# Side-chain swaps in a minibinder against an HTH hxlR-type protein

The target is an HTH hxlR-type domain-containing protein from Sulfolobales.

Target sequence: MRVSKSKKPTEICPIVSAIAIIGSEPKLLTIRYLLDGPKRFNELQRLTSLSSKTLSKTLKELENHGIVERKIINSHPIVAVYELTDKGKDLKRVFDELRRWGEKFALTKIAVMNSIRVNQEF

Starting binder sequence: SPSDEEIRAANERLRRALRELKAFIARRMEETGSLSDEAFQGPPGQEELGSNLLSFAEAWEALPQ

Co-folded model of the target and the binder:
Amino acid sequence: MRVSKSKKPTEICPIVSAIAIIGSEPKLLTIRYLLDGPKRFNELQRLTSLSSKTLSKTLKELENHGIVERKIINSHPIVAVYELTDKGKDLKRVFDELRRWGEKFALTKIAVMNSIRVNQEF
Amino acid sequence: SPSDEEIRAANERLRRALRELKAFIARRMEETGSLSDEAFQGPPGQEELGSNLLSFAEAWEALPQ
């Protein structure tokens, strides 16, 4: 039987594709600091060191993707916090798998030293 | 409880690790003309990707809570 299996060839390496999707510094910092619970805007701004404009844009993008949600916890005065949705919390599993992959295939100590020496000779 | 300076230093380590990972991906694309598995999952691409991913993951996990 000469019929190839129906599996579609991978056009982009899945690991590279995942990094392209989640690889925004503002988003990664924001998600990381929300993993341990809800935070107010100013608290996130302190933790991430992002400008107000960048953090506001980042939070809006994360909300649009269903990763973060904004909740009002007091109305007089209005107090709002941001927290991860269940979808957002599942991203921790993605990062755990990236680490596992990196540990499996990271360059050996000898290979790293050889790479450094080659670069220095140029 | 970490200081603001310690937080900013940890954030910068993540930023650098991510930048280097992205630069590696961009360089590998330029060298091979491809972002496919063949460009990244055979030696030396696989090992270099693994090293960049580990550095990234360690920087991300080291961010203070």

All structures and binding outcomes here are computed predictions, not measurements.

1. The first step is S51E, in the binder's second helix, where serine just grazes target A106. Against the target, the variant shows essentially no change in predicted affinity, so the starting design stays. The glutamate rests on A106 and pairs with target K109, but other contacts disappear, including a salt bridge from binder E58 to target R99, which may cancel any benefit.

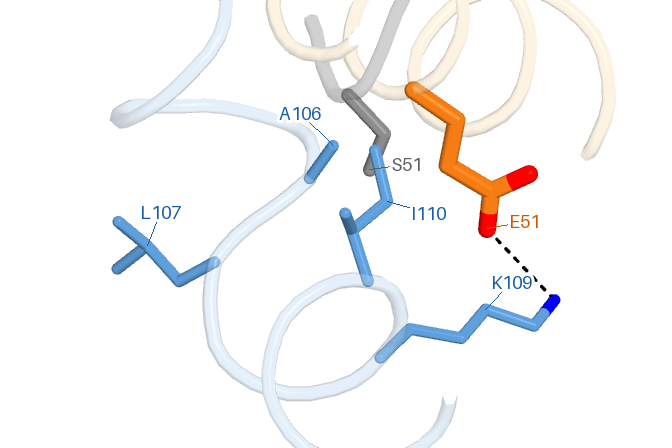
S51E beside target A106, L107, K109 and I110, with the old side chain gray, the new one orange and target residues blue. Each close-up shows one of several predicted models, with close polar atoms joined by dashes; the text follows the consensus of the predictions, so the two can differ.

2. This step combines L14V and E61Q. L14, in the first helix, touches target L29, while E61, in the second, forms a salt bridge with target R99 near the like-charged D96. The binder is predicted to bind about as before, and neither swap is kept. Valine still reaches L29 and glutamine hydrogen-bonds to R99, so both seem adequate substitutes.

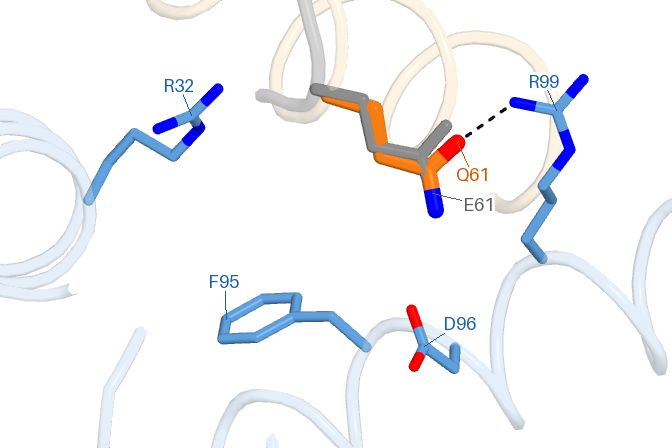
E61Q with target R32, F95, D96 and R99.

3. R8Y replaces a first-helix arginine that only brushes target S49. In the model, the swap leaves the binder holding about as tightly, and it is set aside. Tyrosine finds no lasting partner, suggesting that this position contributes little.

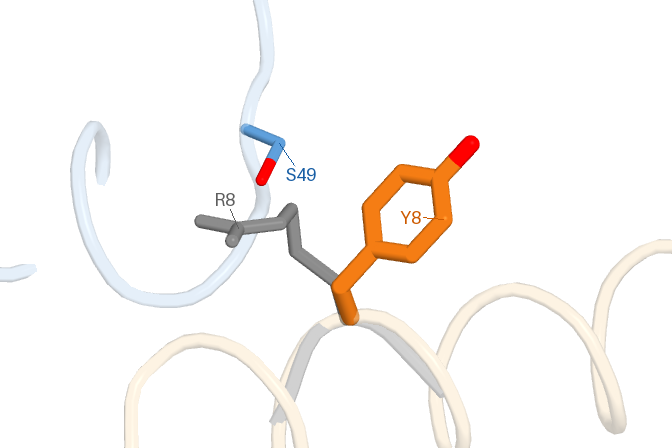
R8Y with target S49.

4. Q46S and L53K both alter the second helix. Q46 lies against target W101 and F105, and L53 against target I15, I19 and W101. The pair strongly disfavors predicted binding and is dropped. No reliable binding arrangement emerges. Burying lysine's charge in a hydrophobic patch is a likely cause, though the shorter serine may also matter.

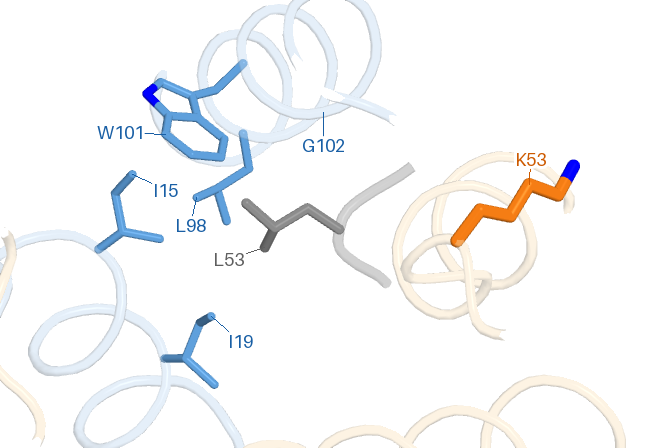
L53K, overlaid on the earlier pose, with target I15, I19, L98, W101 and G102.

5. P2Y, I7T, S51M and W60Q come together. P2 has no stable contact, I7 touches target L47, and S51 skims target A106. W60 sits among target L28, R32, L35 and F95 and hydrogen-bonds to the L28 backbone. The variant shows a large loss in predicted affinity and is discarded. Its placement is uncertain. Losing tryptophan's broad packing surface is a plausible cause, but that swap is not tested alone.

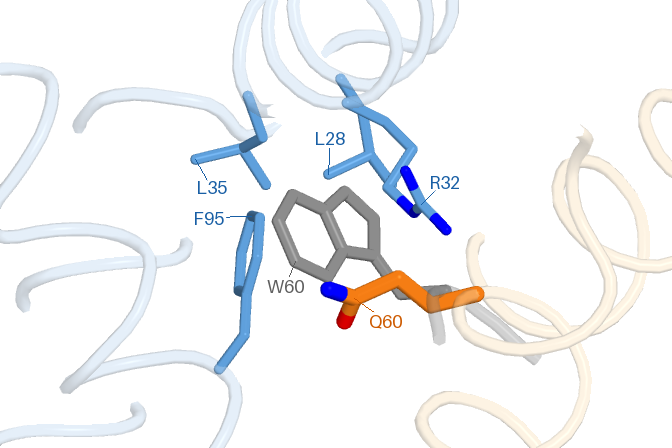
W60Q with target L28, R32, L35 and F95.

6. P64R changes a proline in the binder's tail that leans on target Y33. The binder is now expected to bind less readily, so proline stays. The complex cannot be modelled with confidence. Proline may steady the tail, or arginine may be unwelcome near the positive target R32.

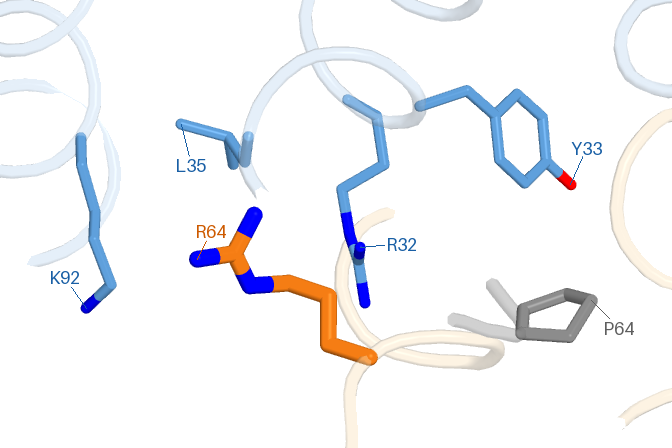
P64R, overlaid on the earlier pose, with target R32, Y33, L35 and K92.

7. L14F is paired with S51E, at positions that touch target L29 and graze target A106, respectively. The swaps are predicted to leave the binder holding more tightly, and this becomes the best design so far. F14 covers both target L28 and L29, E51 pairs with target K109, and binder R19 gains a salt bridge to target E25. Since S51E alone changes little, the larger hydrophobic ring probably drives the gain, though the two could cooperate.

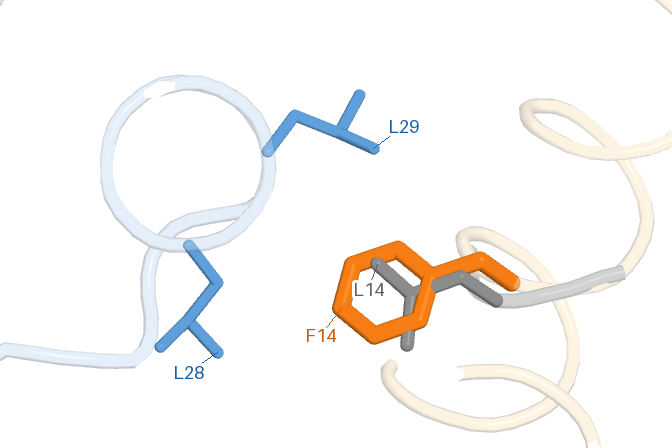
L14F with target L28 and L29.

8. E61Q and Q65E are made on this new design, where E61 pairs with target R99 and Q65 lightly touches target R32 and D36. Their influence on predicted binding is roughly neutral, and neither is kept. Q61 hydrogen-bonds to R99, again suggesting that the salt bridge is dispensable. E65 sits near the negative D36 without evident cost.

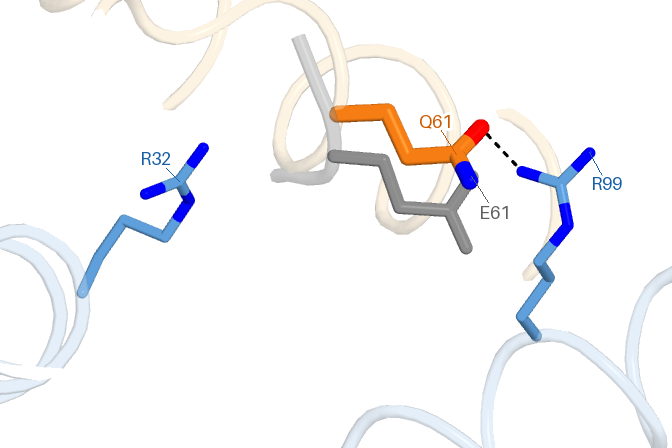
E61Q with target R32 and R99.

9. This step makes R19K and L49K. R19 forms a salt bridge with target E25, while L49 has no firm contact in the best design so far. The variant shows a large drop in computed affinity and is rejected. Neither lysine holds the target, and binder Q46 leaves target F105. The lost salt bridge may matter, as may a charge at position 49, which meets target W101 in the starting design.

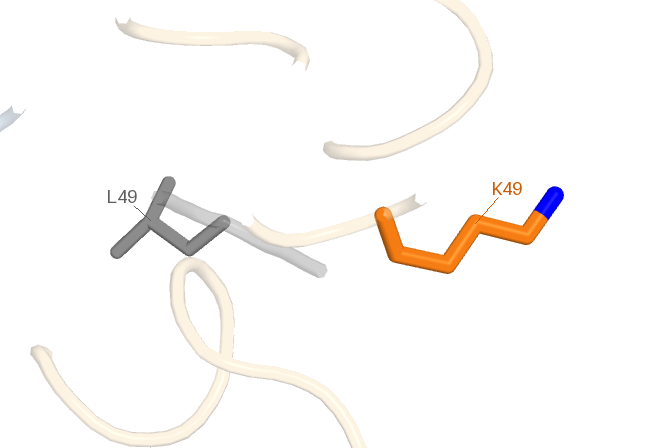
L49K, with the old binder overlaid on the new pose and no target residue near enough to draw.

10. L35Y alters the loop between the binder's helices, where leucine touches target V16. The binder is expected to bind much as before, and leucine is retained. Tyrosine makes no lasting contact, so this loop contact with V16 appears to count for little.

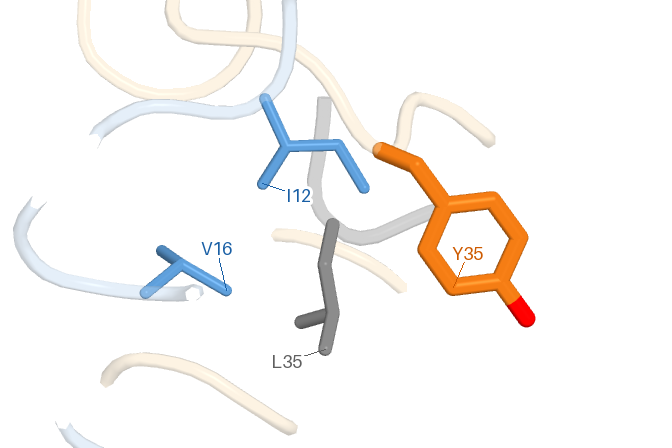
Binder L35Y with target I12 and V16.

11. E61L removes the glutamate that pairs with target R99. In the prediction, it leaves the binder gripping more tightly, and it joins the best design so far. Leucine lies against target F95 and R99 and keeps the backbone hydrogen bond to target R32. Glutamine removes the same charge without apparent benefit in steps 2 and 8, so added hydrophobic packing is the likelier explanation.

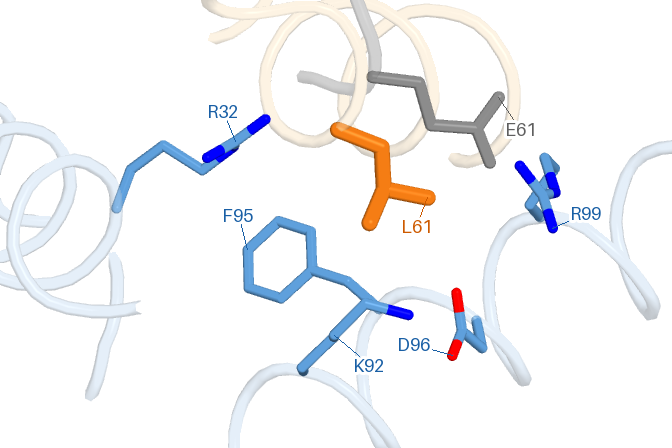
E61L with target R32, K92, F95, D96 and R99.

12. I25L and E47M are tried together. I25 touches target V16 and I19, and E47 lies along target K109. The pair has little influence on modelled binding and is not adopted. Methionine still meets K109, while L25 loses steady contact and the binder's loop gives up a backbone hydrogen bond to target C13. The contacts do not explain why these losses are tolerated.

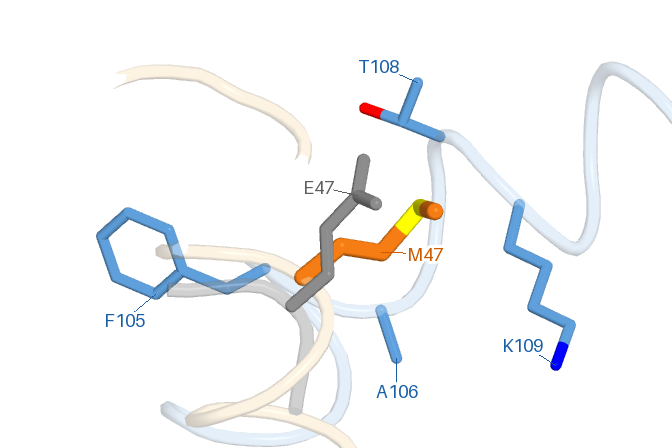
E47M with target F105, A106, T108 and K109.

13. This step combines D37A, G45P, G50A and L63I. D37 touches target C13, G45 has no regular partner, G50 skims target G102 and F105, and L63 rests on target L29, R32 and Y33. The variant gains predicted affinity and becomes the best design so far. A50 now nestles against target W101 and F105, and I63 keeps R32 and Y33. A37 only brushes target E11, P45 stays free, and binder E51 loses target K109. Alanine plausibly fills a small gap and stabilizes the helix, but no swap can be credited alone.

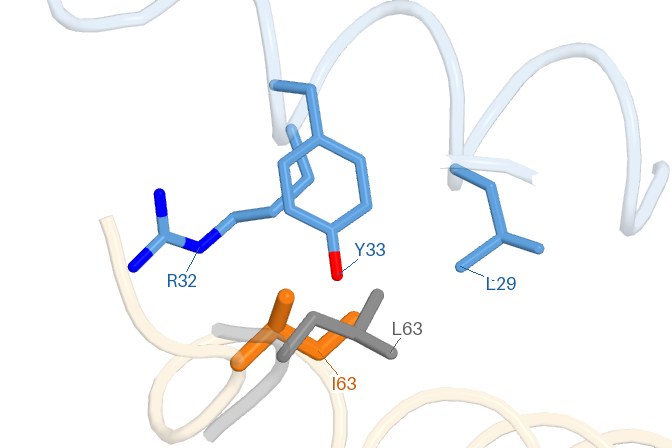
L63I with target L29, R32 and Y33.

14. E51S restores the original serine where glutamate now only grazes target A106. The binder is predicted to bind about as readily, and E51 stays. Serine has no steady partner, which suggests that the glutamate adds little here.

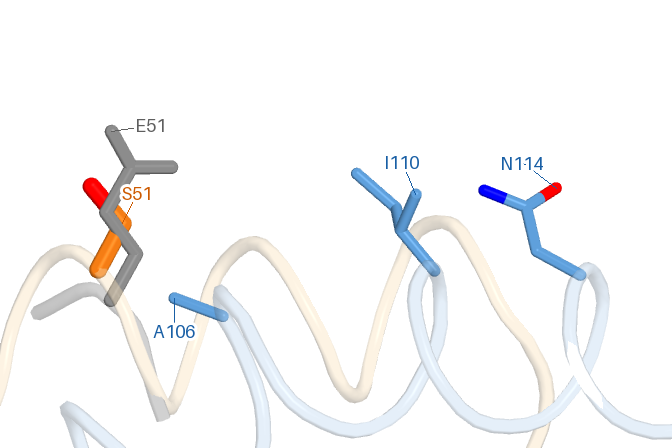
E51S with target A106, I110 and N114.

15. E51G removes that same side chain beside target A106 altogether. The computed result leaves the binder holding about as tightly, and the swap is not kept. Glycine makes only glancing contact with target K109, consistent with a position at the edge of the interface.

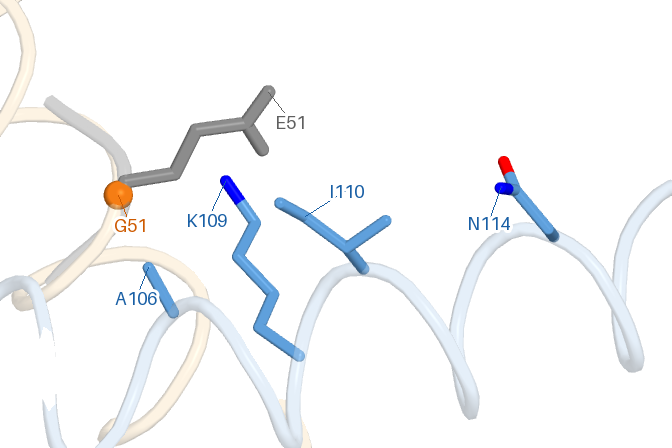
E51G with target A106, K109, I110 and N114.

16. N11D and K22S change polar residues in the first helix. N11 touches target L29 and hydrogen-bonds to target Y33 and the L47 backbone, while K22 bonds to the backbone of target G23. The swaps heavily disfavor predicted binding and are dropped. No trustworthy pose is found. Backbone carbonyls need hydrogen-bond donors, and aspartate's side chain offers none while serine may be too short, so either swap could be responsible.

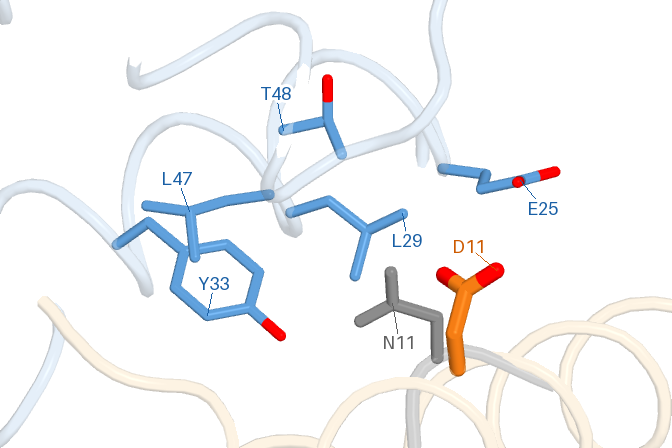
N11D, overlaid on the earlier pose, with target E25, L29, Y33, L47 and T48.

17. P45A, A50G, L54K and L61D all fall in the second helix. P45 has no stable contact, A50 meets target W101 and F105, L54 covers target R99, G102 and E103, and L61 touches target F95 and R99. The variant suffers a large loss in modelled affinity and is discarded. A45 stays free, G50 and K54 scarcely reach the target, and D61 pairs with R99 but misses F95. One salt bridge apparently cannot replace so much nonpolar packing.

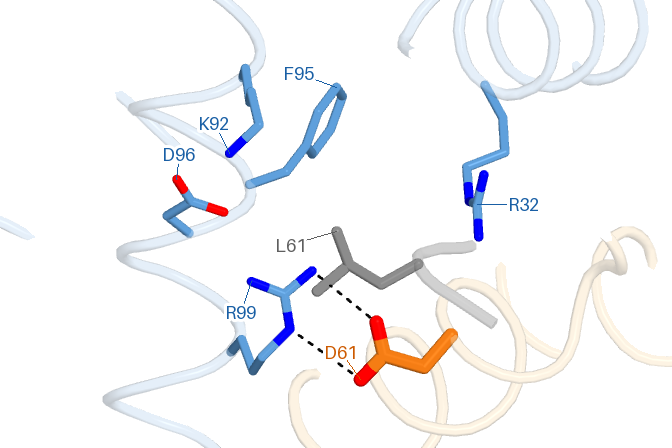
L61D with target R32, K92, F95, D96 and R99.

18. A50L enlarges the residue facing target W101 and F105, and L54A shrinks the one over target R99, G102 and E103. The binder is now predicted to bind less readily, so neither is kept. L50 hardly meets W101, A54 retains only G102, and binder L49 and L53 both lose W101. Leucine may be too bulky at position 50, alanine too small at 54, or both.

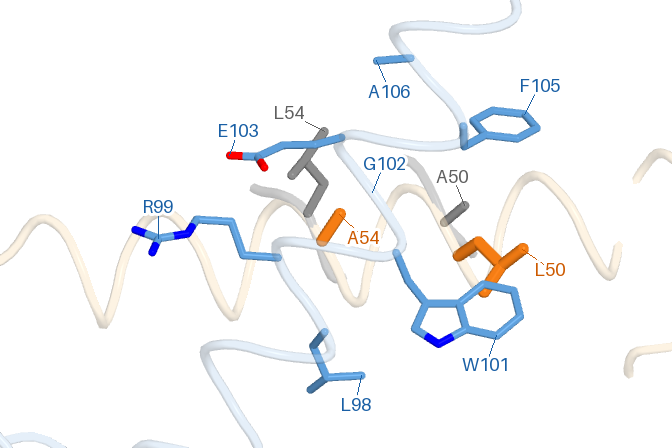
A50L and L54A with target L98, R99, W101, G102, E103, F105 and A106.

19. Q46K and E51Y replace residues that touch target F105 and graze target A106, respectively. Their effect on predicted binding is about neutral, and the best design so far stands. K46 lies against target W101 and F105, probably through its long aliphatic stem, while Y51 only skims target A106 and K109.

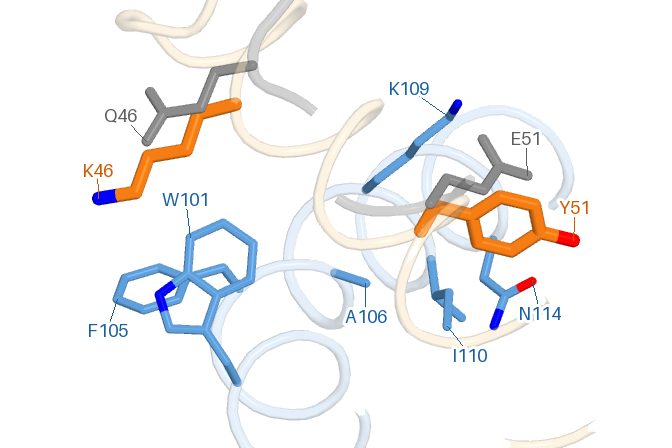
Q46K and E51Y with target W101, F105, A106, K109, I110 and N114.

The best design overall comes from step 13 and carries L14F, D37A, G45P, G50A, S51E, E61L and L63I. It is predicted to bind far better than the starting design, with a confidently modelled interface.

Final binder sequence: SPSDEEIRAANERFRRALRELKAFIARRMEETGSLSAEAFQGPPPQEELAENLLSFAEAWLAIPQ

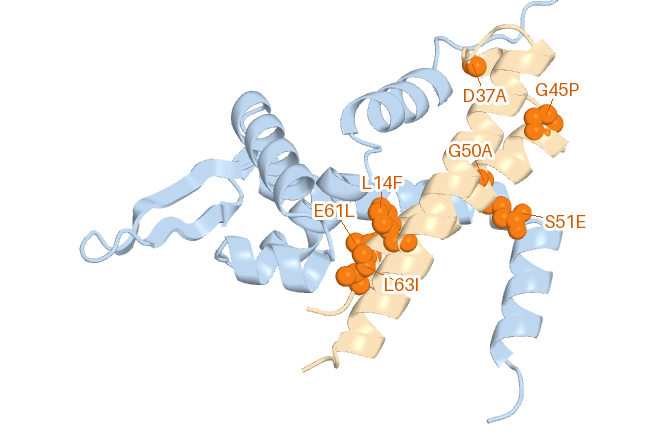
The final complex, with the target pale blue, the binder pale orange and side chains that differ from the start shown as orange spheres.

For this target, the predictions favor a hydrophobic binder face with well-matched side-chain sizes. The clearest support is for leucine at binder position 61, against target F95 and R99, followed by phenylalanine at 14, over target L28 and L29. Evidence from combined swaps favors keeping binder W60 among target L28, R32, L35 and F95, a small A50 against target W101 and F105, and leucines at 49, 53 and 54. It also favors the binder's hydrogen-bond donors N11 and K22, which reach the target's backbone.

Designs fare worse in the predictions when they include charges at binder positions 49, 53 or 54, lose W60 or the two donors, or replace P64 with arginine. Binder positions 8 and 51 tolerate the swaps tried, and salt bridges from position 51 to target K109 or from 61 to target R99 appear to offer less than close nonpolar packing.